# A helical minibinder on the sheet of S-adenosylmethionine decarboxylase

The target was S-adenosylmethionine decarboxylase from Bacteroidota, possibly a single domain of it: MSYIPGLHILAEIITEEQYLLEEFSSLKEYLNELVKRYELTEVGQVFHNFQPAGFTGVLCLTESHISIHTWPENHLLTLDIYLSNYQKQNDQKARDIFENLKIFFRAKSFNVQEIKR

The starting binder was a 75-residue miniprotein: DDARRFYAALLRMLDRFPPEQVAHIFQGFAAKMERRAQAGDGPTLEQVRRVRAAIEEDDETARERIRAVLEEILQ

This is the structural model for those sequences.
């Protein structure tokens, strides 16, 4: 069986809306909606709010993941999306999820790197 | 509390993370761990270094090396 690299999107997003970076509840709800919309299979998740503010969230999918880590004092979040192409091409799906997350966080600016692996 | 809950949650989920994704998933967590270590809160910088080494090598031992650190933090 030949290996088909998946798409790994690594991004840093700057937002002026600091409140979006302070606790995970609205992001978690939004990610759950994206899982349904893009027909992803969730196998686990970890979400945690830090004191005084900021959070981490990881959504584990079948051979894939989405992770988000926020740094409110820097108006910054880091985003990591990897969708495996094991059974079907998911590159556009990964890019669509990234676009949705940019909208959710009201991105003012961002840096992005795509890596096939 | 909250910090210990975080590490306990990571430990509980460690076997649920896909094997080939463990290092990538922990790359982000390591940054959070390092911030806390620098503030003198939670893990030591040496413990963070051990997690980062496991991530860098990204071989079949990575999960067990990370587990060992998490278990130490929770002792």
């Amino acid at each position: 069986m030949s290996y088909i690299p998946g798409l790994h999107i690594l991004a840093e997003i700057i937002t002026e809306e600091q409140y979006l970076l302070e606790e995970f509840s609205s992001l978690k709800e939004y990610l759950n909606e994206l899982v349904k919309r893009y027909e992803l299979t969730e196998v686990g998740q970890v979400f945690h709010n830090f004191q005084p503010a900021g959070f981490t969230g990881v959504l584990c999918l079948t051979e894939s993941h989405i992770s988000i880590h926020t740094w409110p004092e820097n108006h910054l979040l880091t985003l990591d999306i990897y969708l495996s192409n094991y059974q079907k091409q998911n590159d556009q799906k990964a890019r669509d999820i990234f676009e949705n997350l940019k909208i959710f966080f009201r991105a003012k600016s961002f840096n992005v790197q795509e890596i096939k692996r | 509390d909250d910090a210990r809950r975080f590490y306990a949650a990571l430990l509980r989920m460690l076997d649920r993370f896909p094997p080939e994704q463990v290092a990538h998933i922990f790359q982000g967590f390591a940054a959070k761990m390092e911030r806390r270590a620098q503030a003198g809160d939670g893990p030591t910088l040496e413990q963070v270094r051990r997690v980062r080494a496991a991530i860098e090598e990204d071989d079949e031992t990575a999960r067990e090396r990370i587990r060992a650190v998490l278990e130490e933090i929770l002792q």

The site consisted mainly of β-strands. Target V46, V58 and T56 formed its middle, with F50 and W71 toward one edge and H65 and R117 toward the other. The binder covered it with its first two helices and their connecting loop. All structures and binding outcomes described here were computed, not measured. Each mutant was built on, and compared with, the baseline, meaning the best design up to that point.

## The middle of the sheet and the W71 edge

With I25K in place, the binder was predicted to bind far worse than the baseline. I25, on helix 2, had rested against target V58 and H65, whereas the lysine mutant could not be placed with confidence. Burying a charge against valine was probably too costly.

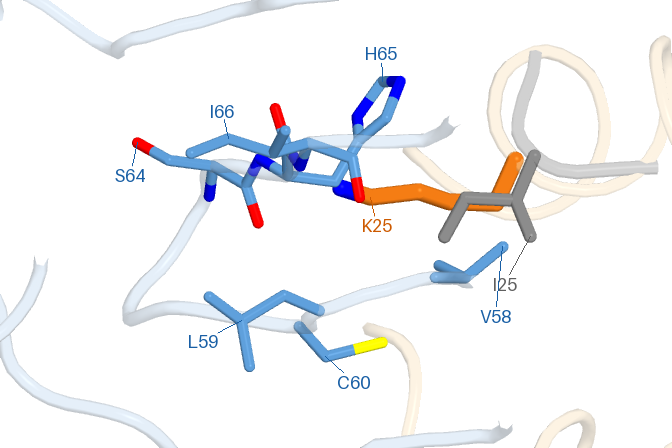
I25K laid onto the baseline pose near target V58, C60 and H65, with the old side chain gray, the new one orange and target residues blue. Each close-up shows one of several predicted models, with close polar atoms joined by dashes; some don't hold up in repeat predictions, and the text doesn't count them.

When A9V was introduced, predicted binding was greatly weakened. A9, on helix 1, had only grazed target V46, and the mutant had no reliable pose. The gap may have been too narrow for a branched side chain, and valine also favors helices less than alanine does.

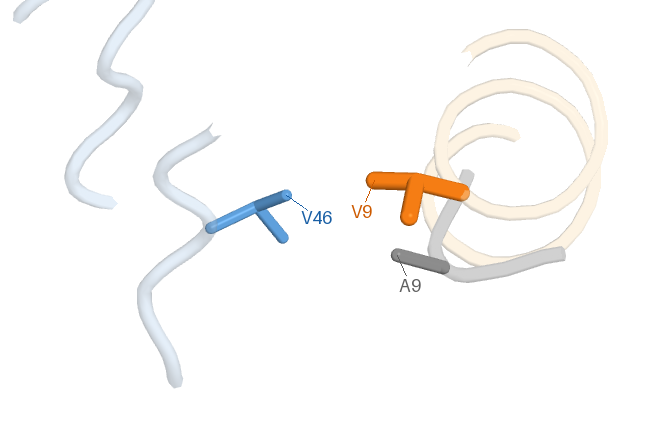
A9V beside target V46.

When F29G/K32Q was modeled, the complex was severely destabilized. On helix 2, F29 had covered target T56, V58 and H69, while K32 had lain against target F50, H69 and W71 and hydrogen-bonded to the T70 backbone. No dependable arrangement remained. Losing the ring was a plausible cause, but this mutant could not separate the two mutations.

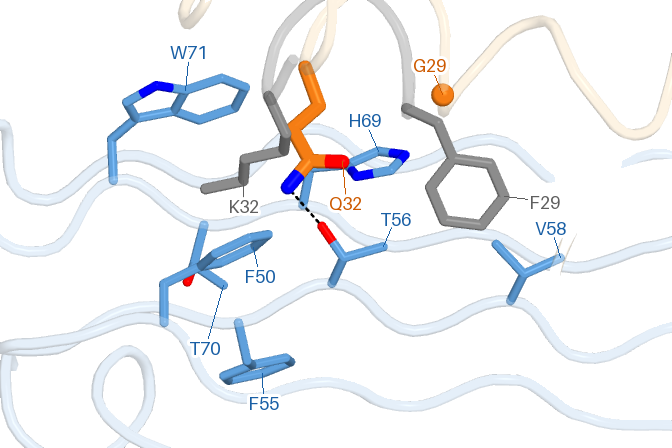
F29G/K32Q among target F50, T56, V58, H69 and W71.

The affinity predicted for K32H trailed the baseline's by a wide margin, and the binder's position became uncertain. Lysine offers a long aliphatic stem to aromatic rings and an amine at its tip. The shorter, stiffer histidine presumably could not both fit between target F50 and W71 and reach the T70 carbonyl.

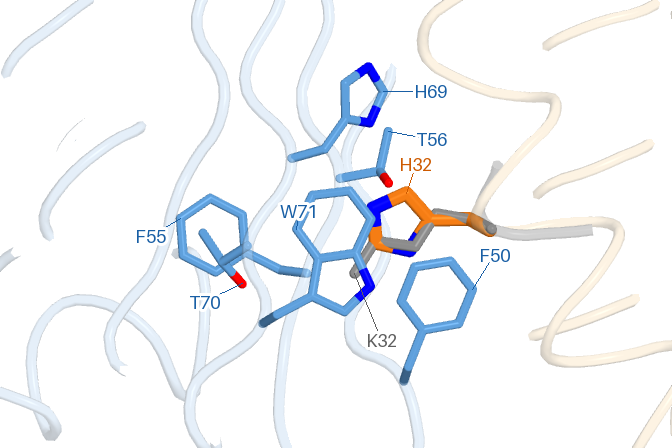
K32H near target F50, H69, T70 and W71.

## The rim of the site

The computed effect of H24L/R36W on binding was detrimental. Both residues lay on helix 2. Leucine preserved the contacts of H24 with target H8 and R117 but could not supply its hydrogen bond to R117, and tryptophan sat against target F50 as R36 had. The lost bond might explain the decline, although neither mutation was tested alone.

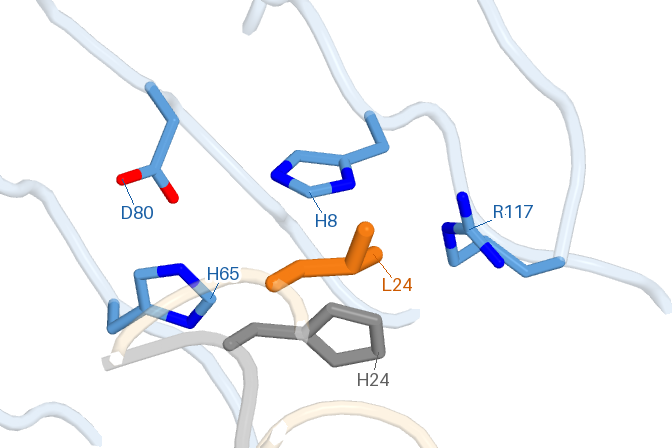
H24L near target H8 and R117.

With F6N in place, the binder was expected to bind much more weakly. F6, on helix 1, had nestled against target H48, F50 and T56, but the mutant yielded no trustworthy pose. A small polar amide was probably a poor substitute for nonpolar bulk in this partly aromatic patch.

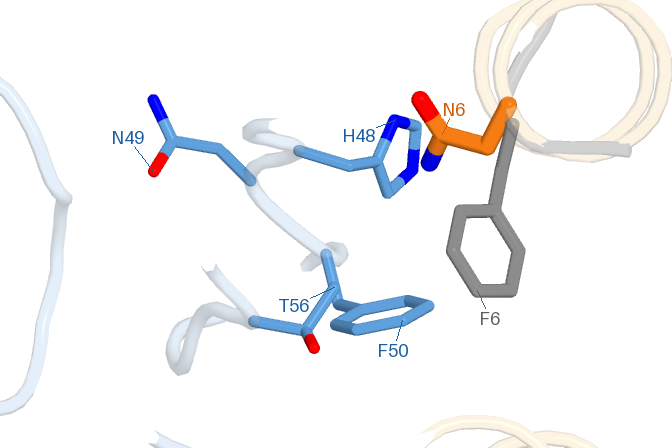
F6N laid onto the baseline pose near target H48, F50 and T56.

## The H65–R117 patch and the flanking contacts

Introducing Q21E/K32Q weakened predicted binding. Q21, early in helix 2, had hydrogen-bonded to target H65 and leaned on H65 and Y82. Glutamate kept the bond and the Y82 contact and added a salt bridge to target R117, but no longer packed against H65. Q32 still touched target F50 and W71 but lost H69 and the bond to the T70 backbone. Binder E20 also came close to the like-charged target E63. Together, these costs apparently outweighed the salt bridge.

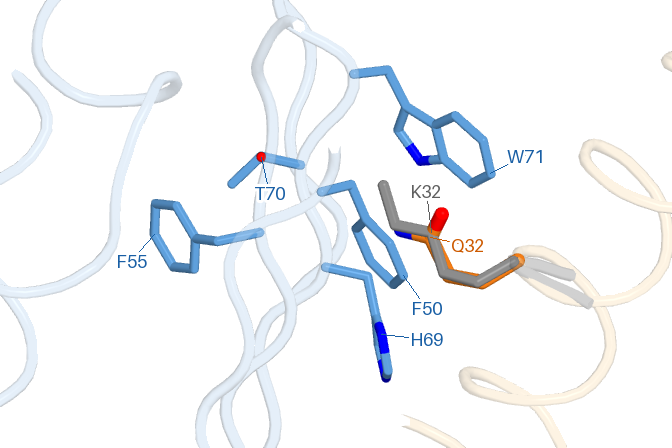
K32Q near target F50, H69, T70 and W71.

Modeling G28Q/K32Q gave a strongly destabilized complex with no credible pose. G28, on helix 2, had just brushed target H69, and glutamine may have found no room there. Because K32Q had retained a pose in the previous mutant, crowding at position 28 was a reasonable but unproven explanation.

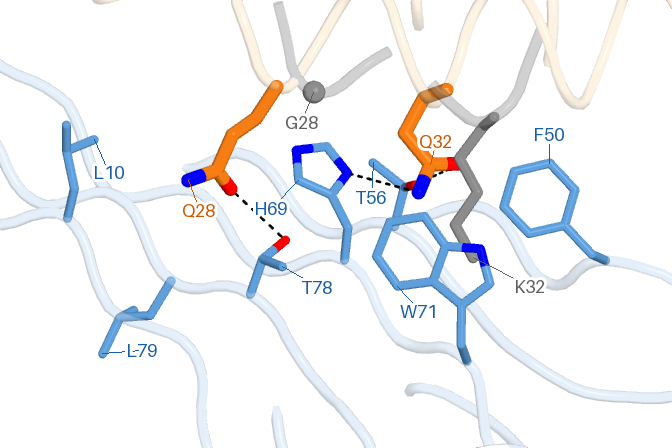
G28Q/K32Q near target F50, T56, H69 and W71.

The predicted affinity of D2E/Q21L fell far below the baseline's, and its placement was unresolved. D2, at the start of helix 1, had made only glancing contact with target H48 and Q51, and glutamate conserved its charge. Leucine could not reproduce the hydrogen bond from Q21 to target H65, making it the likelier cause.

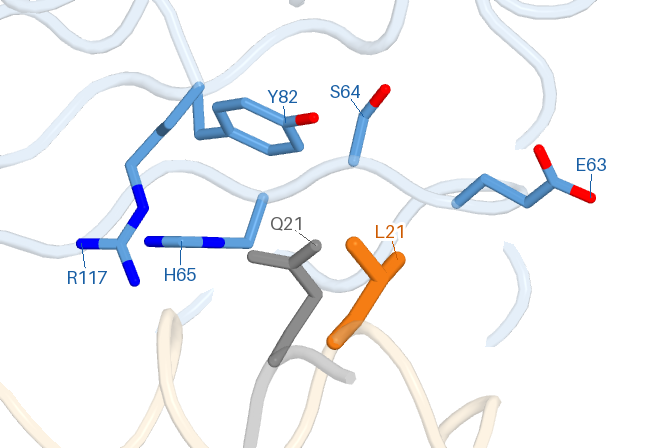
Q21L near target H65, Y82 and R117.

The predicted effect of D2Q/Q21D was favorable, and this mutant became the baseline. D21 gave up target Y82 but kept both the hydrogen bond and the packing with H65, while gaining a salt bridge to R117. The short carboxylate thus seemed to suit both partners. Q2 only skimmed target H48, so the contacts pointed to position 21, although a contribution from removing the charge at position 2 could not be excluded.

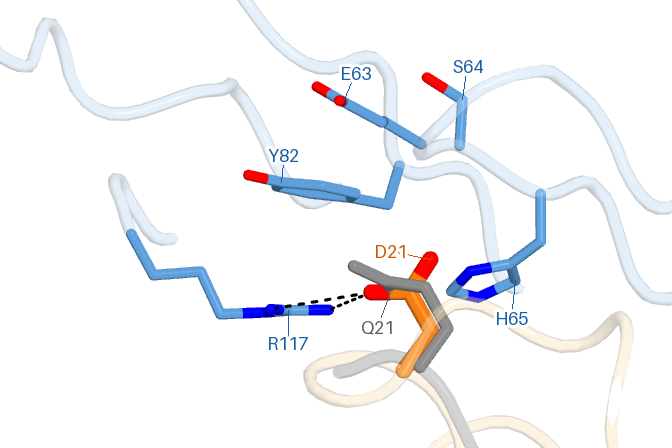
Q21D near target H65, Y82 and R117.

With R16V/K32T added to this new baseline, the binder was predicted to bind far worse and could not be positioned reliably. R16, at the end of helix 1, had hydrogen-bonded to the backbone of target V43, and K32 to that of T70. Neither short, β-branched replacement was likely to reach these partners, and threonine offered target F50 and W71 less surface. Either mutation could have been responsible.

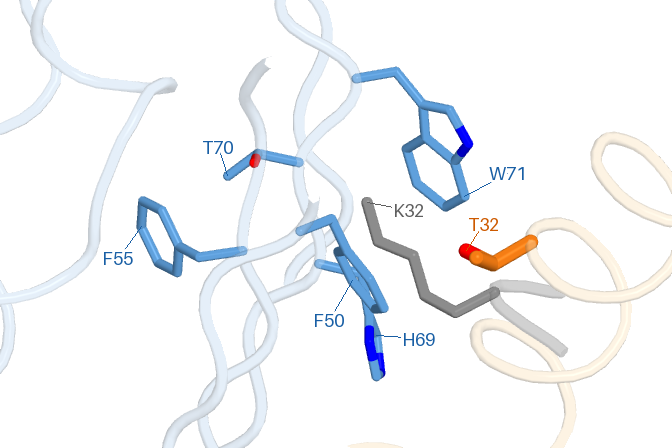
K32T near target F50, T70 and W71.

Introducing R35K sharply weakened computed binding, leaving no convincing pose. R35, on helix 2, had lain against target W71 and formed a salt bridge with E73. Since lysine preserved the charge, the position may have depended on the reach and flat guanidinium group of arginine.

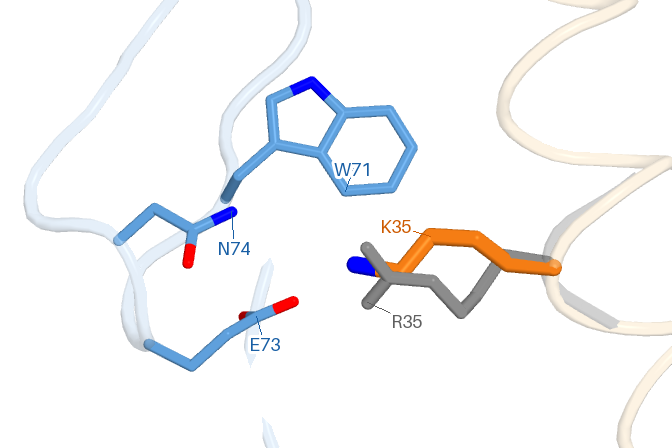
R35K laid onto the baseline pose near target W71 and E73.

When D21V was modeled, the complex was greatly destabilized and its geometry became doubtful. Valine could neither hydrogen-bond to target H65 nor pair with R117. Together with the earlier leucine mutant, this suggested that the position needed a polar side chain.

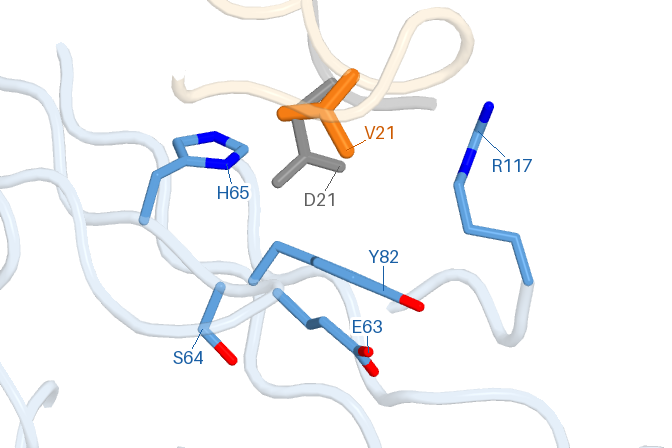
D21V near target H65 and R117.

The affinity expected for A9V/D21Q lagged far behind the baseline's, with no well-defined binding mode. Restoring glutamine removed the charge that paired with target R117, but the starting design had tolerated it. Valine beside target V46 had already been disruptive alone and probably accounted for much of the loss.

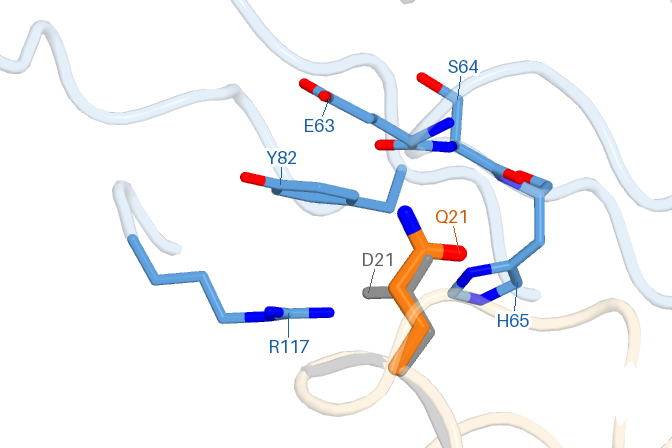
D21Q laid onto the baseline pose near target H65, Y82 and R117.

## The surface around T56 and F50

The predicted effect of F29G alone was strongly detrimental, and no secure pose emerged. Removing the ring would uncover target T56, V58 and H69, and glycine could also loosen helix 2. This result suggested that F29G had been sufficient to disrupt the earlier double mutant.

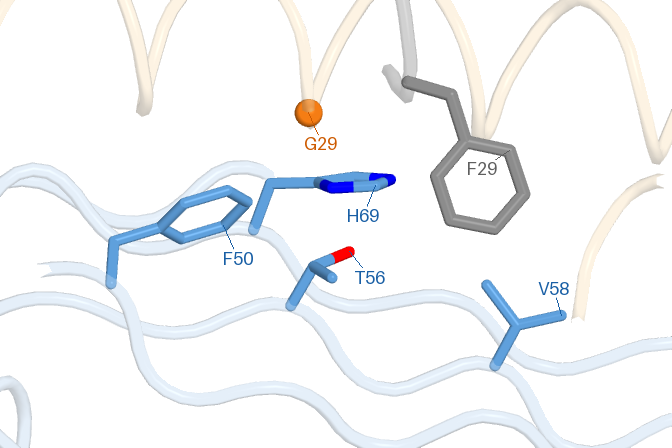
F29G laid onto the baseline pose near target T56, V58 and H69.

With F6L in place, the binder was predicted to bind better, and the mutation was carried into the baseline. F6 had by then been touching target V46 as well as H48, F50 and T56, and leucine retained all but V46. Elsewhere, binder Q2 settled against target Q51, A9 against V46 and R16 against V43. Unlike asparagine, leucine kept the contact hydrophobic, and its smaller size may have let helix 1 sit closer to the sheet.

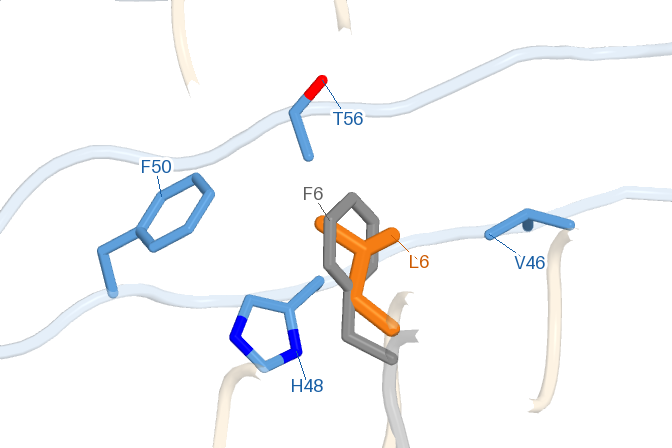
F6L among target V46, H48, F50 and T56.

When R36E was introduced, predicted binding was drastically weakened and the pose was no longer dependable. R36 had rested on target F50, a contact that tryptophan had preserved. A shorter, negative side chain may have suited the ring poorly, but this contact did not fully explain so large a loss.

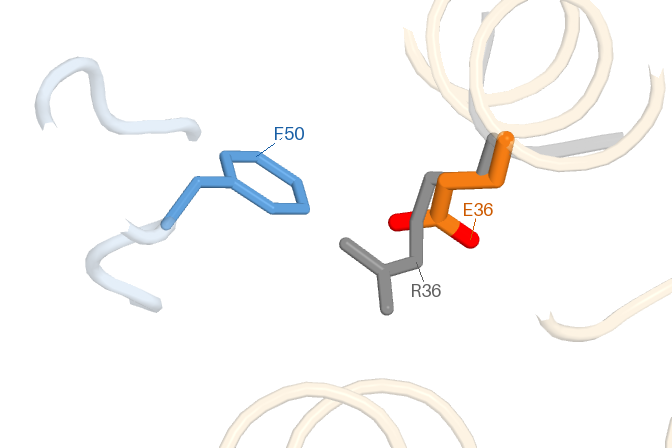
R36E laid onto the baseline pose beside target F50.

## The interface as a whole

The best design carried D2Q/F6L/Q21D. It had a confidently modeled interface and was predicted to bind far better than the starting design.

Its sequence was: DQARRLYAALLRMLDRFPPEDVAHIFQGFAAKMERRAQAGDGPTLEQVRRVRAAIEEDDETARERIRAVLEEILQ

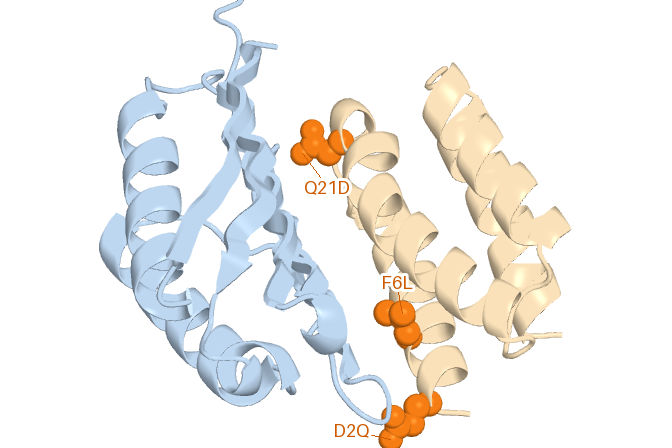
The final complex, with the target pale blue, the binder pale orange and the side chains that differ from the start as orange spheres.

The predictions favored a hydrophobic center, with binder I25 and F29 over target V58 and its neighbors, and leucine in preference to phenylalanine at binder position 6, against target H48, F50 and T56. Small residues appeared to suit binder position 9 and, less certainly, position 28.

At one edge, the models favored aspartate at binder position 21 to engage target H65 and R117, although it was introduced together with Q2. Binder H24 supplied a further hydrogen bond to R117. At the other edge, they favored long, basic binder side chains: K32 reaching the target T70 backbone, R35 spanning target W71 and E73, and R36 on target F50.

The predictions argued against a charge or a cavity in the center, a small polar residue at binder position 6, added bulk at 9, nonpolar residues at 21, shorter side chains at 32 or 35, and an acid at 36.